Side-chain substitutions in an antibody Fv modelled against bacterioferritin

The target, the iron-storage protein bacterioferritin from Hyphomicrobiales: MKGEDRIIERLNEALFLELGAVNQFWLHYRLLEDWGYFKLAKKEREESIEEMHHADRIIERTIFLEGHPNLQAVAPLRIGQNVKEVLESDLAGEYDARTSYKKSREICQELGGPHQLSRDPARSARLDRR

The starting Fv: VH: EVQLQQSGPELVRPGASMKISCKASGYTFTSYRMNWVKQSHGKNLEWIGLIKPKNGGTSYNQKFKGKATLTVDKSSSTAYMELLSLTSEDSAVYYCARLSYSPEDDEAGVYWGQGTTLTVSS VL: QAVVTQESALTTSPGETVTLTCRSSTGADLEYIDVNWVQEKPDHLFTGLIGGTSNRNPGVPARFSGSLIGDKAALTITGAQTEDEAIYFCALEDGNVNVFGGGTKLTVL

This is the structural model for those sequences.
Amino acid sequence: MKGEDRIIERLNEALFLELGAVNQFWLHYRLLEDWGYFKLAKKEREESIEEMHHADRIIERTIFLEGHPNLQAVAPLRIGQNVKEVLESDLAGEYDARTSYKKSREICQELGGPHQLSRDPARSARLDRR
Amino acid sequence: EVQLQQSGPELVRPGASMKISCKASGYTFTSYRMNWVKQSHGKNLEWIGLIKPKNGGTSYNQKFKGKATLTVDKSSSTAYMELLSLTSEDSAVYYCARLSYSPEDDEAGVYWGQGTTLTVSS
Amino acid sequence: QAVVTQESALTTSPGETVTLTCRSSTGADLEYIDVNWVQEKPDHLFTGLIGGTSNRNPGVPARFSGSLIGDKAALTITGAQTEDEAIYFCALEDGNVNVFGGGTKLTVL
Repeated sequence: MKGEDRIIERLNEALFLELGAVNQFWLHYRLLEDWGYFKLAKKEREESIEEMHHADRIIERTIFLEGHPNLQAVAPLRIGQNVKEVLESDLAGEYDARTSYKKSREICQELGGPHQLSRDPARSARLDRR
Repeated sequence: EVQLQQSGPELVRPGASMKISCKASGYTFTSYRMNWVKQSHGKNLEWIGLIKPKNGGTSYNQKFKGKATLTVDKSSSTAYMELLSLTSEDSAVYYCARLSYSPEDDEAGVYWGQGTTLTVSS
Repeated sequence: QAVVTQESALTTSPGETVTLTCRSSTGADLEYIDVNWVQEKPDHLFTGLIGGTSNRNPGVPARFSGSLIGDKAALTITGAQTEDEAIYFCALEDGNVNVFGGGTKLTVL
């Protein structure tokens, strides 16, 4: 099935953000582990794995639409130097993902159909407890 | 089954050095930090420090810097604590302990060695 | 620097619920700090009970539970038994630094 060029562009933008999130959460996991914060480290690890599942769905959808997924473009990482910065950077990434998802939904509605560009924007970093 | 087997009791003279061993079994040695704890007369527990077996990285209670040195032998899954320049104040029971769990699994567990009694006497 | 405070002694009876507490003098945020509980019985017999604030060691009876209550960590024994008479220590893992409490002597009469 051949997809619209604008849809393929939105899928690759989502993939760009997801791959950035995968790398950021994974590095934060290892930093928190090294710093001895194992509960937080476990949460970051789980978030990274979840983002890889999202990236996988985007790749599959892009291929189905006969597009070329771009795995070489990765969003810049925001790496914290302490626990507070880690949580703030994770929260900032969640807002970026929500903005991108919202724009992609709008484009899909203009073209007459939903797309599987889902990232769960309701799951934010745990800064509400800091 | 997780086990921490420490070396036996020691009677040493002031000024000597000695090394306590802690052999770990029943888990992946390199995945968990190994802590060392002093129990003095009066039963208080003091944290001495920890070592990360994967890379040998250490963190010490400031009180024990210069007194204790932590090392590991990954091939034998054994942690060591060397105590230097012993005095009667070093007479205590010493423990190795795994106090935390790995982020990669949900196997939570706090495990303590049986303790090593050190007596410093002239 | 941080001092970890526990009740020095508590007395309970078989079948009662008792809660031991553990607090940091610095008010450290216990939500990201692992709290460990260990039981000491005569002849320096240490048995790990709770790691990661709430996770029971394998084989530890279900009557032992760990939680956070306000600014404190808590070890609750639901339906205390005579063999639970022991000294209980908490340890706070704040990153790569651990601090032990002074221990609570629990008497079960």

The site centred on a short loop, Gly36 and Tyr37, between helical stretches bearing Tyr29, Arg30, Glu33, Asp34 and Trp35 on one side and Phe38, Lys39, Leu40 and Lys42 on the other. Val83 lay nearby. Binder residues are prefixed VH or VL, and unprefixed residues belong to the target. Numbering is sequential along each chain.

All structures and effects were computed, not measured by experiment. Each mutant was compared with its parent, the best design up to that point.

1. VL D29S + Y32R, both in CDR-L1, left predicted binding essentially unchanged. VL residue 29 made no steady contact in either form. VL Tyr32 had packed against Leu40 and Arg130, whereas arginine only grazed Tyr37, Val83 and Leu87. A new backbone hydrogen bond from VH Asp105 to Lys42 may have offset the lost packing. The parent was retained.

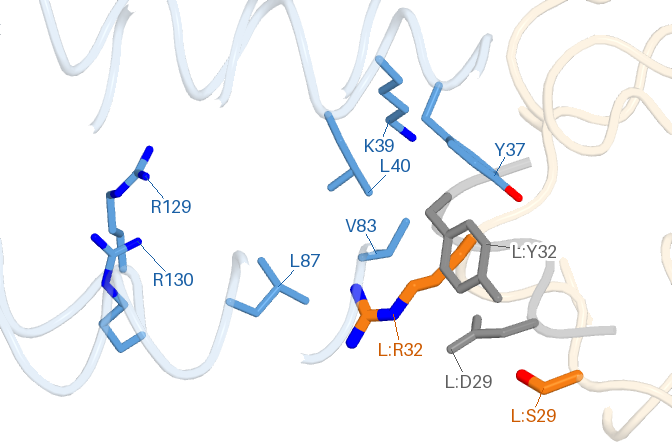
VL D29S + Y32R near Tyr37, Leu40 and Val83, with old side chains gray, new ones orange and target residues blue. Here and below, any dashes link polar atoms that lie close in one sampled model; some don't hold up in repeat predictions, and the text doesn't count them.

2. VH P103A, in CDR-H3, made little difference to predicted binding. Alanine kept the proline's contacts with Tyr29, Ala41 and Lys42 but lost Glu33 and Phe38, while VL Asp34 gained contacts with Phe38 and Lys39. The ring appeared dispensable, but the substitution was not adopted.

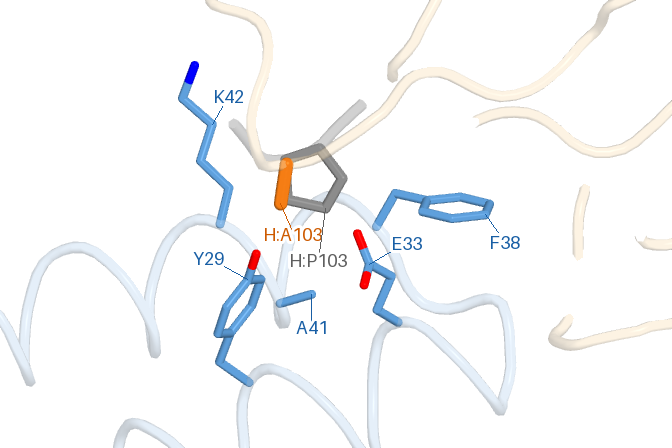
VH P103A beside Tyr29, Glu33, Phe38 and Lys42.

3. VH Y101M improved predicted binding. Both side chains at this CDR-H3 position touched the target only lightly, and the gains lay elsewhere. VH Arg33 hydrogen-bonded to the backbone of Asp34 as VL Asn96 lost its bond there, and VL Asp34 packed against Phe38 and bonded to its backbone. The flexible methionine may have let its neighbours settle more closely. This mutant became the parent.

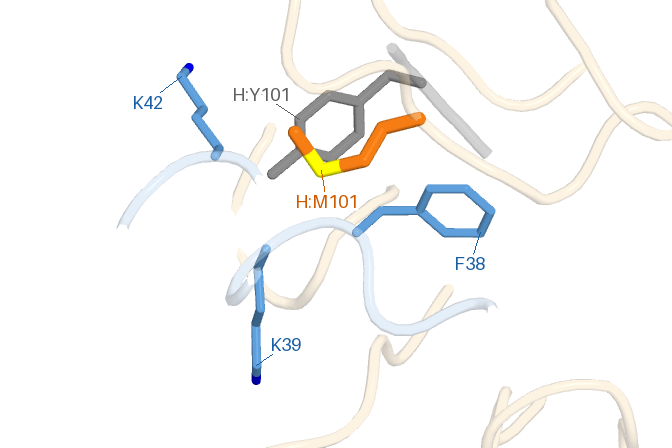
VH Y101M near Phe38, Lys39 and Lys42.

4. VL I33M, in CDR-L1, reduced predicted binding and was discarded. The backbone hydrogen bond to Lys39 survived, but the isoleucine's packing against Tyr37 did not. A branched side chain perhaps supported this part of the loop better than a linear one.

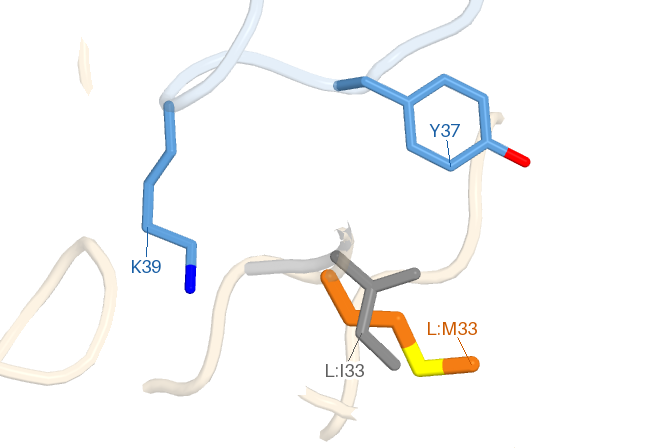
VL I33M beside Tyr37 and Lys39.

5. With VL Y32I + E93Q, predicted binding improved. VL Tyr32 had rested on Leu40 and Leu87, whereas isoleucine met Tyr37, Leu40 and Val83, a hydrophobic patch suited to a compact nonpolar group. In CDR-L3, VL Gln93 packed against Phe38, which the charged glutamate had only brushed. VH Met101 also gained packing on Lys39. Either substitution could have been responsible, and both were carried forward.

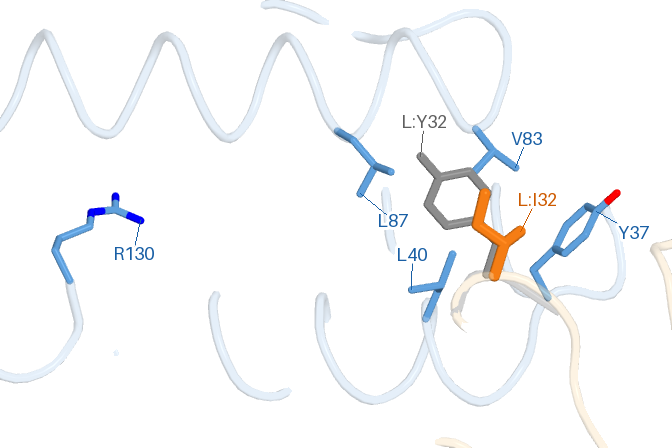
VL Y32I among Tyr37, Leu40, Val83 and Leu87.

6. VH P103Y + E104Q + VL I33E greatly reduced predicted binding. VH Tyr103 gained a hydrogen bond to Glu33, and VL Glu33 kept the backbone bond to Lys39, but VH Gln104 lost the glutamate's contact with Arg45. Also lost were the packing of VH Ser100 and VH Met101 and the salt bridge from VH Asp106 to Lys42. The bulky tyrosine may have displaced CDR-H3, although its effect was not isolated. The parent stood.

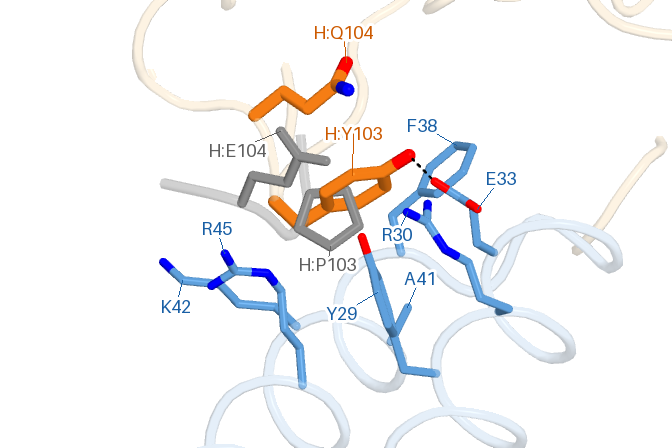
VH P103Y + E104Q near Tyr29, Glu33, Lys42 and Arg45.

7. Predicted binding fell with VH M101Y + VL I32Y + Q93Y, which were not kept. VH Tyr101 added packing on Phe38, but VL Tyr32 exchanged Tyr37 for Leu87, and VL Tyr93 lay against Gly36 instead of Phe38. The side-chain hydrogen bond from VL Asp94 to Tyr37 gave way to a backbone one. Larger rings thus seemed no substitute for well-placed smaller groups.

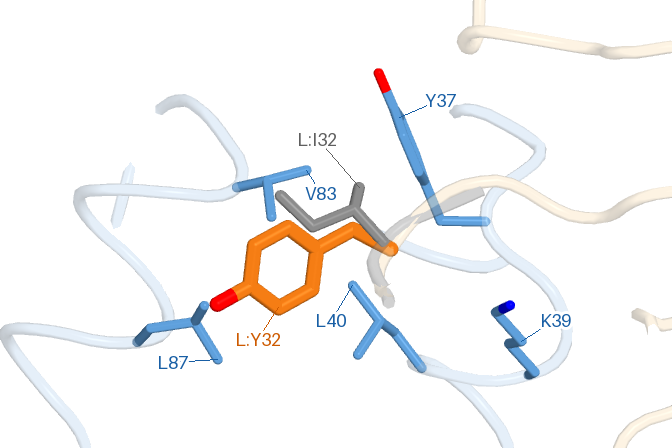
VL I32Y near Tyr37, Leu40, Val83 and Leu87.

8. VL L30Y + Q93W caused a large reduction in predicted binding. In the parent, VL Leu30 in CDR-L1 made a backbone hydrogen bond to Lys39, and VL Gln93 packed against Phe38. The mutant could not be placed reliably on the target, so crowding by the new rings was only a possible explanation. It was set aside.

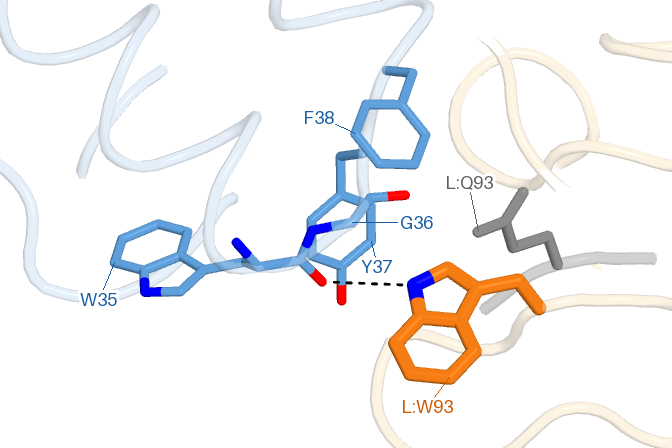
VL Q93W with Trp35, Gly36, Tyr37 and Phe38.

9. VH K52M + M101Y + VL I32Y reduced predicted binding. In CDR-H2, methionine replaced a faint contact with Asp34 by packing on Phe38. VH residue 101 still lay against Lys39, while VL Tyr32 again missed Tyr37. As in mutant 7, restoring the two original tyrosines accompanied a decline, and the parent was retained.

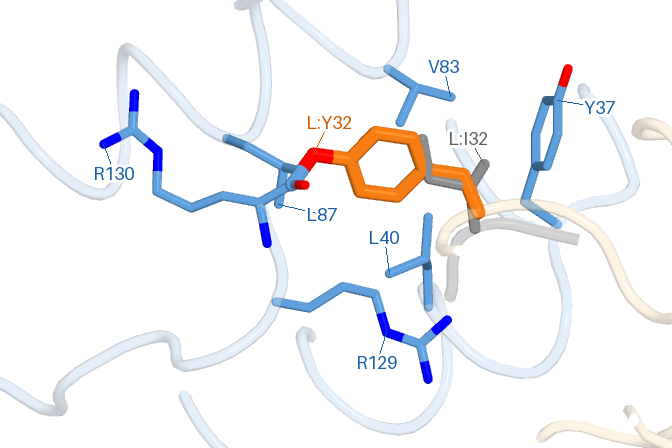
VL I32Y beside Tyr37, Leu40, Val83 and Leu87.

10. The single substitution VH E107I lowered predicted binding and was not adopted here. Neither side chain at this CDR-H3 position made steady contact with the target. The neighbouring VH Asp106 lost its salt bridge to Lys42, however, suggesting an indirect effect through the loop.

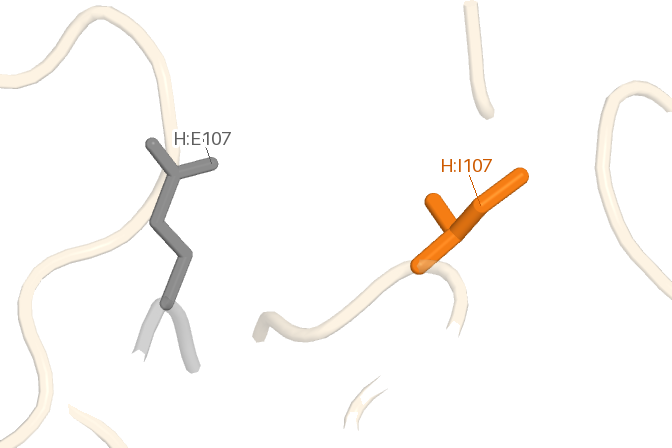
VH E107I, with the parent overlaid on the mutant's pose and no target residue near enough to be drawn.

11. For VL I32L + G52S, predicted binding was reduced. Leucine kept only Leu40 from the patch that isoleucine had covered. In CDR-L2, serine skimmed Lys39 just as glycine had, and VH Met101 lost its packing there. Since leucine and isoleucine are isomers, the position of the branch probably mattered. Neither substitution was kept.

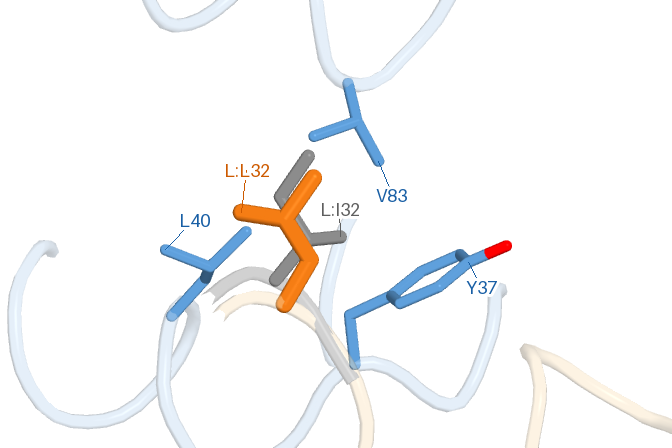
VL I32L with Tyr37, Leu40 and Val83.

12. VL G52R had no appreciable effect on predicted binding. The arginine reached Phe38, Lys39 and Lys42, but brought its positive charge close to that of Lys42, and VH Met101 lost its packing on Lys39. These costs plausibly cancelled the added contact, and the parent remained.

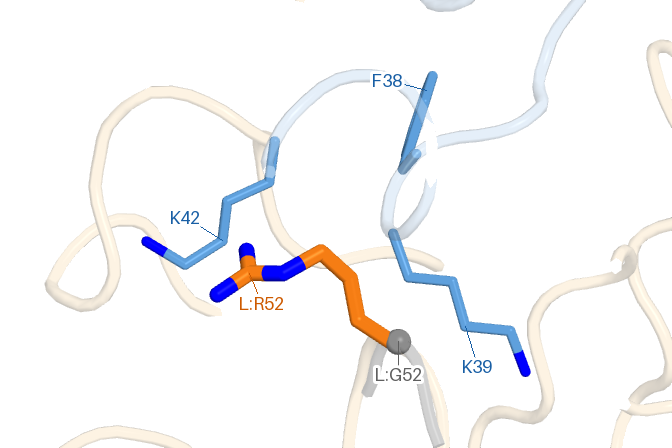
VL G52R beside Phe38, Lys39 and Lys42.

13. VH D105S + VL I32L reduced predicted binding and were discarded. In CDR-H3, VH Ser105 made a backbone hydrogen bond to Lys42, where aspartate had made no steady contact. VL Leu32 merely brushed Tyr37, and VL Asp34 lost its hold on Phe38. Together with mutant 11, this pointed to a poor fit for leucine, although it was never tested alone.

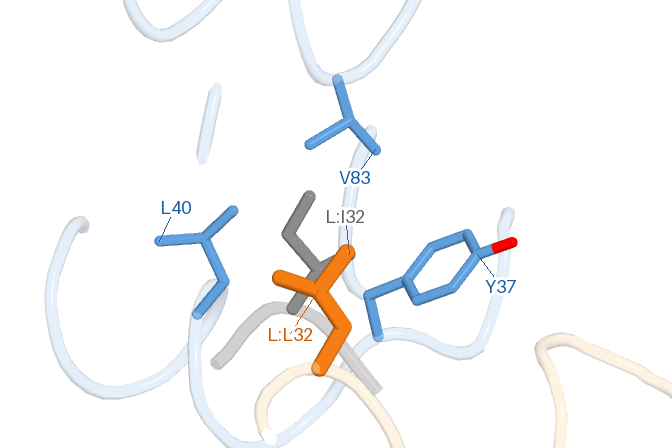
VL I32L near Tyr37, Leu40 and Val83.

14. Predicted binding declined with VL D34E, in CDR-L1. Glutamate still packed against Phe38 and Lys39 but lost the aspartate's hydrogen bonds to both backbones. With the charge conserved, the extra methylene probably carried the carboxylate out of position. Aspartate was retained.

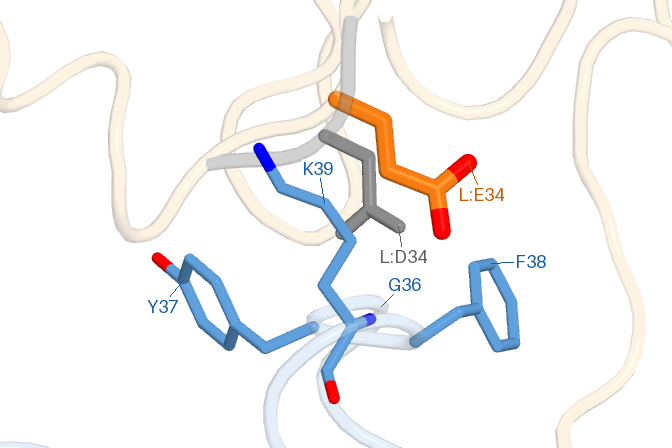
VL D34E beside Tyr37, Phe38 and Lys39.

15. VH S100W + E107I + VL N96Q improved predicted binding. In CDR-H3, serine had contacted only Phe38, whereas tryptophan spread across Phe38, Lys39 and Lys42. An indole suits both an aromatic neighbour and the aliphatic stems of lysines. In CDR-L3, VL Asn96 had scarcely reached Trp35, but the longer glutamine hydrogen-bonded to the backbones of Asp34 and Trp35. VH Ile107 still made no steady contact and had been unfavourable alone, so the gain more likely came from one or both of the others. All three entered the new parent.

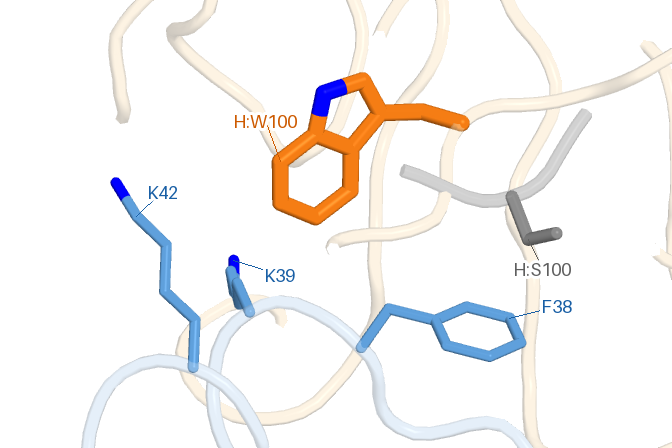
VH S100W against Phe38, Lys39 and Lys42.

16. VH W100L + VL I32H + D94H sharply reduced predicted binding. VH Leu100 kept Phe38 but reached neither lysine. VL His32 lay against Leu40 and Leu87, missing Tyr37 and Val83, and VL His94 in CDR-L3 lost the aspartate's hydrogen bond to Tyr37. Both backbone bonds made by VL Gln96 also disappeared. The damage could not be assigned to one substitution, and the parent stood.

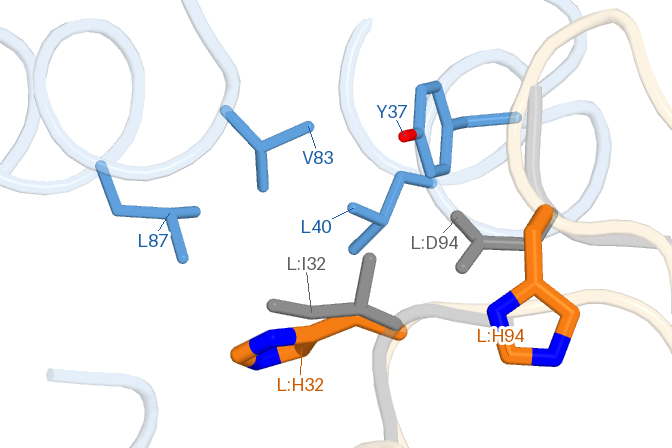
VL I32H + D94H near Tyr37, Leu40, Val83 and Leu87.

17. With VH R33K + VL I33P + G95Y, predicted binding was greatly reduced, and no reliable pose emerged. In the parent, VH Arg33 in CDR-H1 bonded to the backbone of Asp34 and packed against Phe38. VL Ile33 made a backbone bond to Lys39, and VL Gly95 in CDR-L3 lightly touched Trp35, Gly36 and Tyr37. Lysine lacks the planar guanidinium, proline has no backbone NH, and tyrosine needs far more room than glycine, so any of them might have disrupted the fit. None was kept.

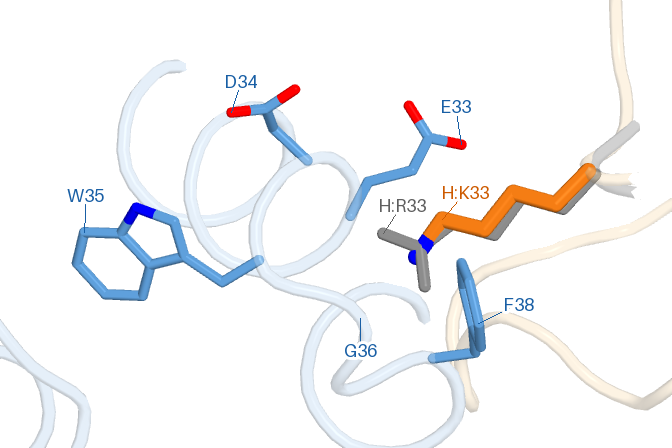
VH R33K, overlaid on the parent's pose, near Asp34, Trp35 and Phe38.

The best design was mutant 15, carrying VH S100W + Y101M + E107I and VL Y32I + E93Q + N96Q. Its predicted binding was greatly improved over the start, although confidence in the modelled interface was only moderate.

The final Fv: VH: EVQLQQSGPELVRPGASMKISCKASGYTFTSYRMNWVKQSHGKNLEWIGLIKPKNGGTSYNQKFKGKATLTVDKSSSTAYMELLSLTSEDSAVYYCARLWMSPEDDIAGVYWGQGTTLTVSS VL: QAVVTQESALTTSPGETVTLTCRSSTGADLEIIDVNWVQEKPDHLFTGLIGGTSNRNPGVPARFSGSLIGDKAALTITGAQTEDEAIYFCALQDGQVNVFGGGTKLTVL

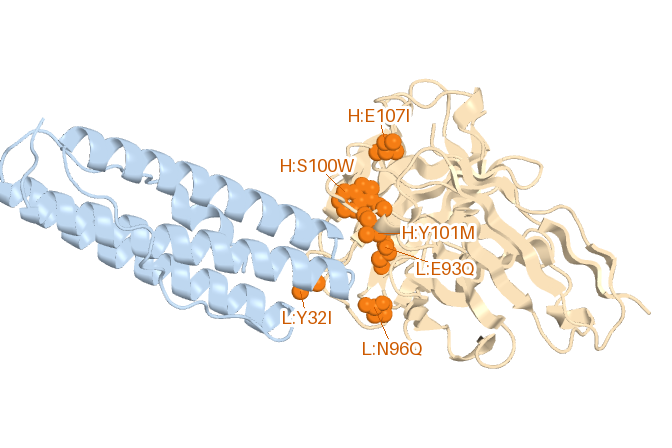
The final complex, with the target pale blue, the binder pale orange and side chains differing from the start as orange spheres.

The predictions favoured a binder that surrounded Phe38 and hydrogen-bonded to the exposed backbone between Asp34 and Lys39. The preferred packing groups were a broad aromatic at VH 100, methionine at VH 101, neutral glutamine at VL 93, and β-branched isoleucine at VL 32 for the patch of Tyr37, Leu40 and Val83. The target's backbone was engaged by VH Arg33, the short VL Asp34 and the longer VL Gln96, together with the main chain of VL Leu30 and VL Ile33. VL Asp94 bonded to Tyr37, VL Thr53 bonded to Lys39, and VH Glu104 paired with Arg30.

The predictions disfavoured glutamate at VL 34 and methionine at VL 33. Less certainly, because these came in combinations, they disfavoured leucine or rings at VL 32 and bulky aromatics at VL 93 or VH 103. Extra contact that brought a positive charge close to Lys42 offered no predicted benefit.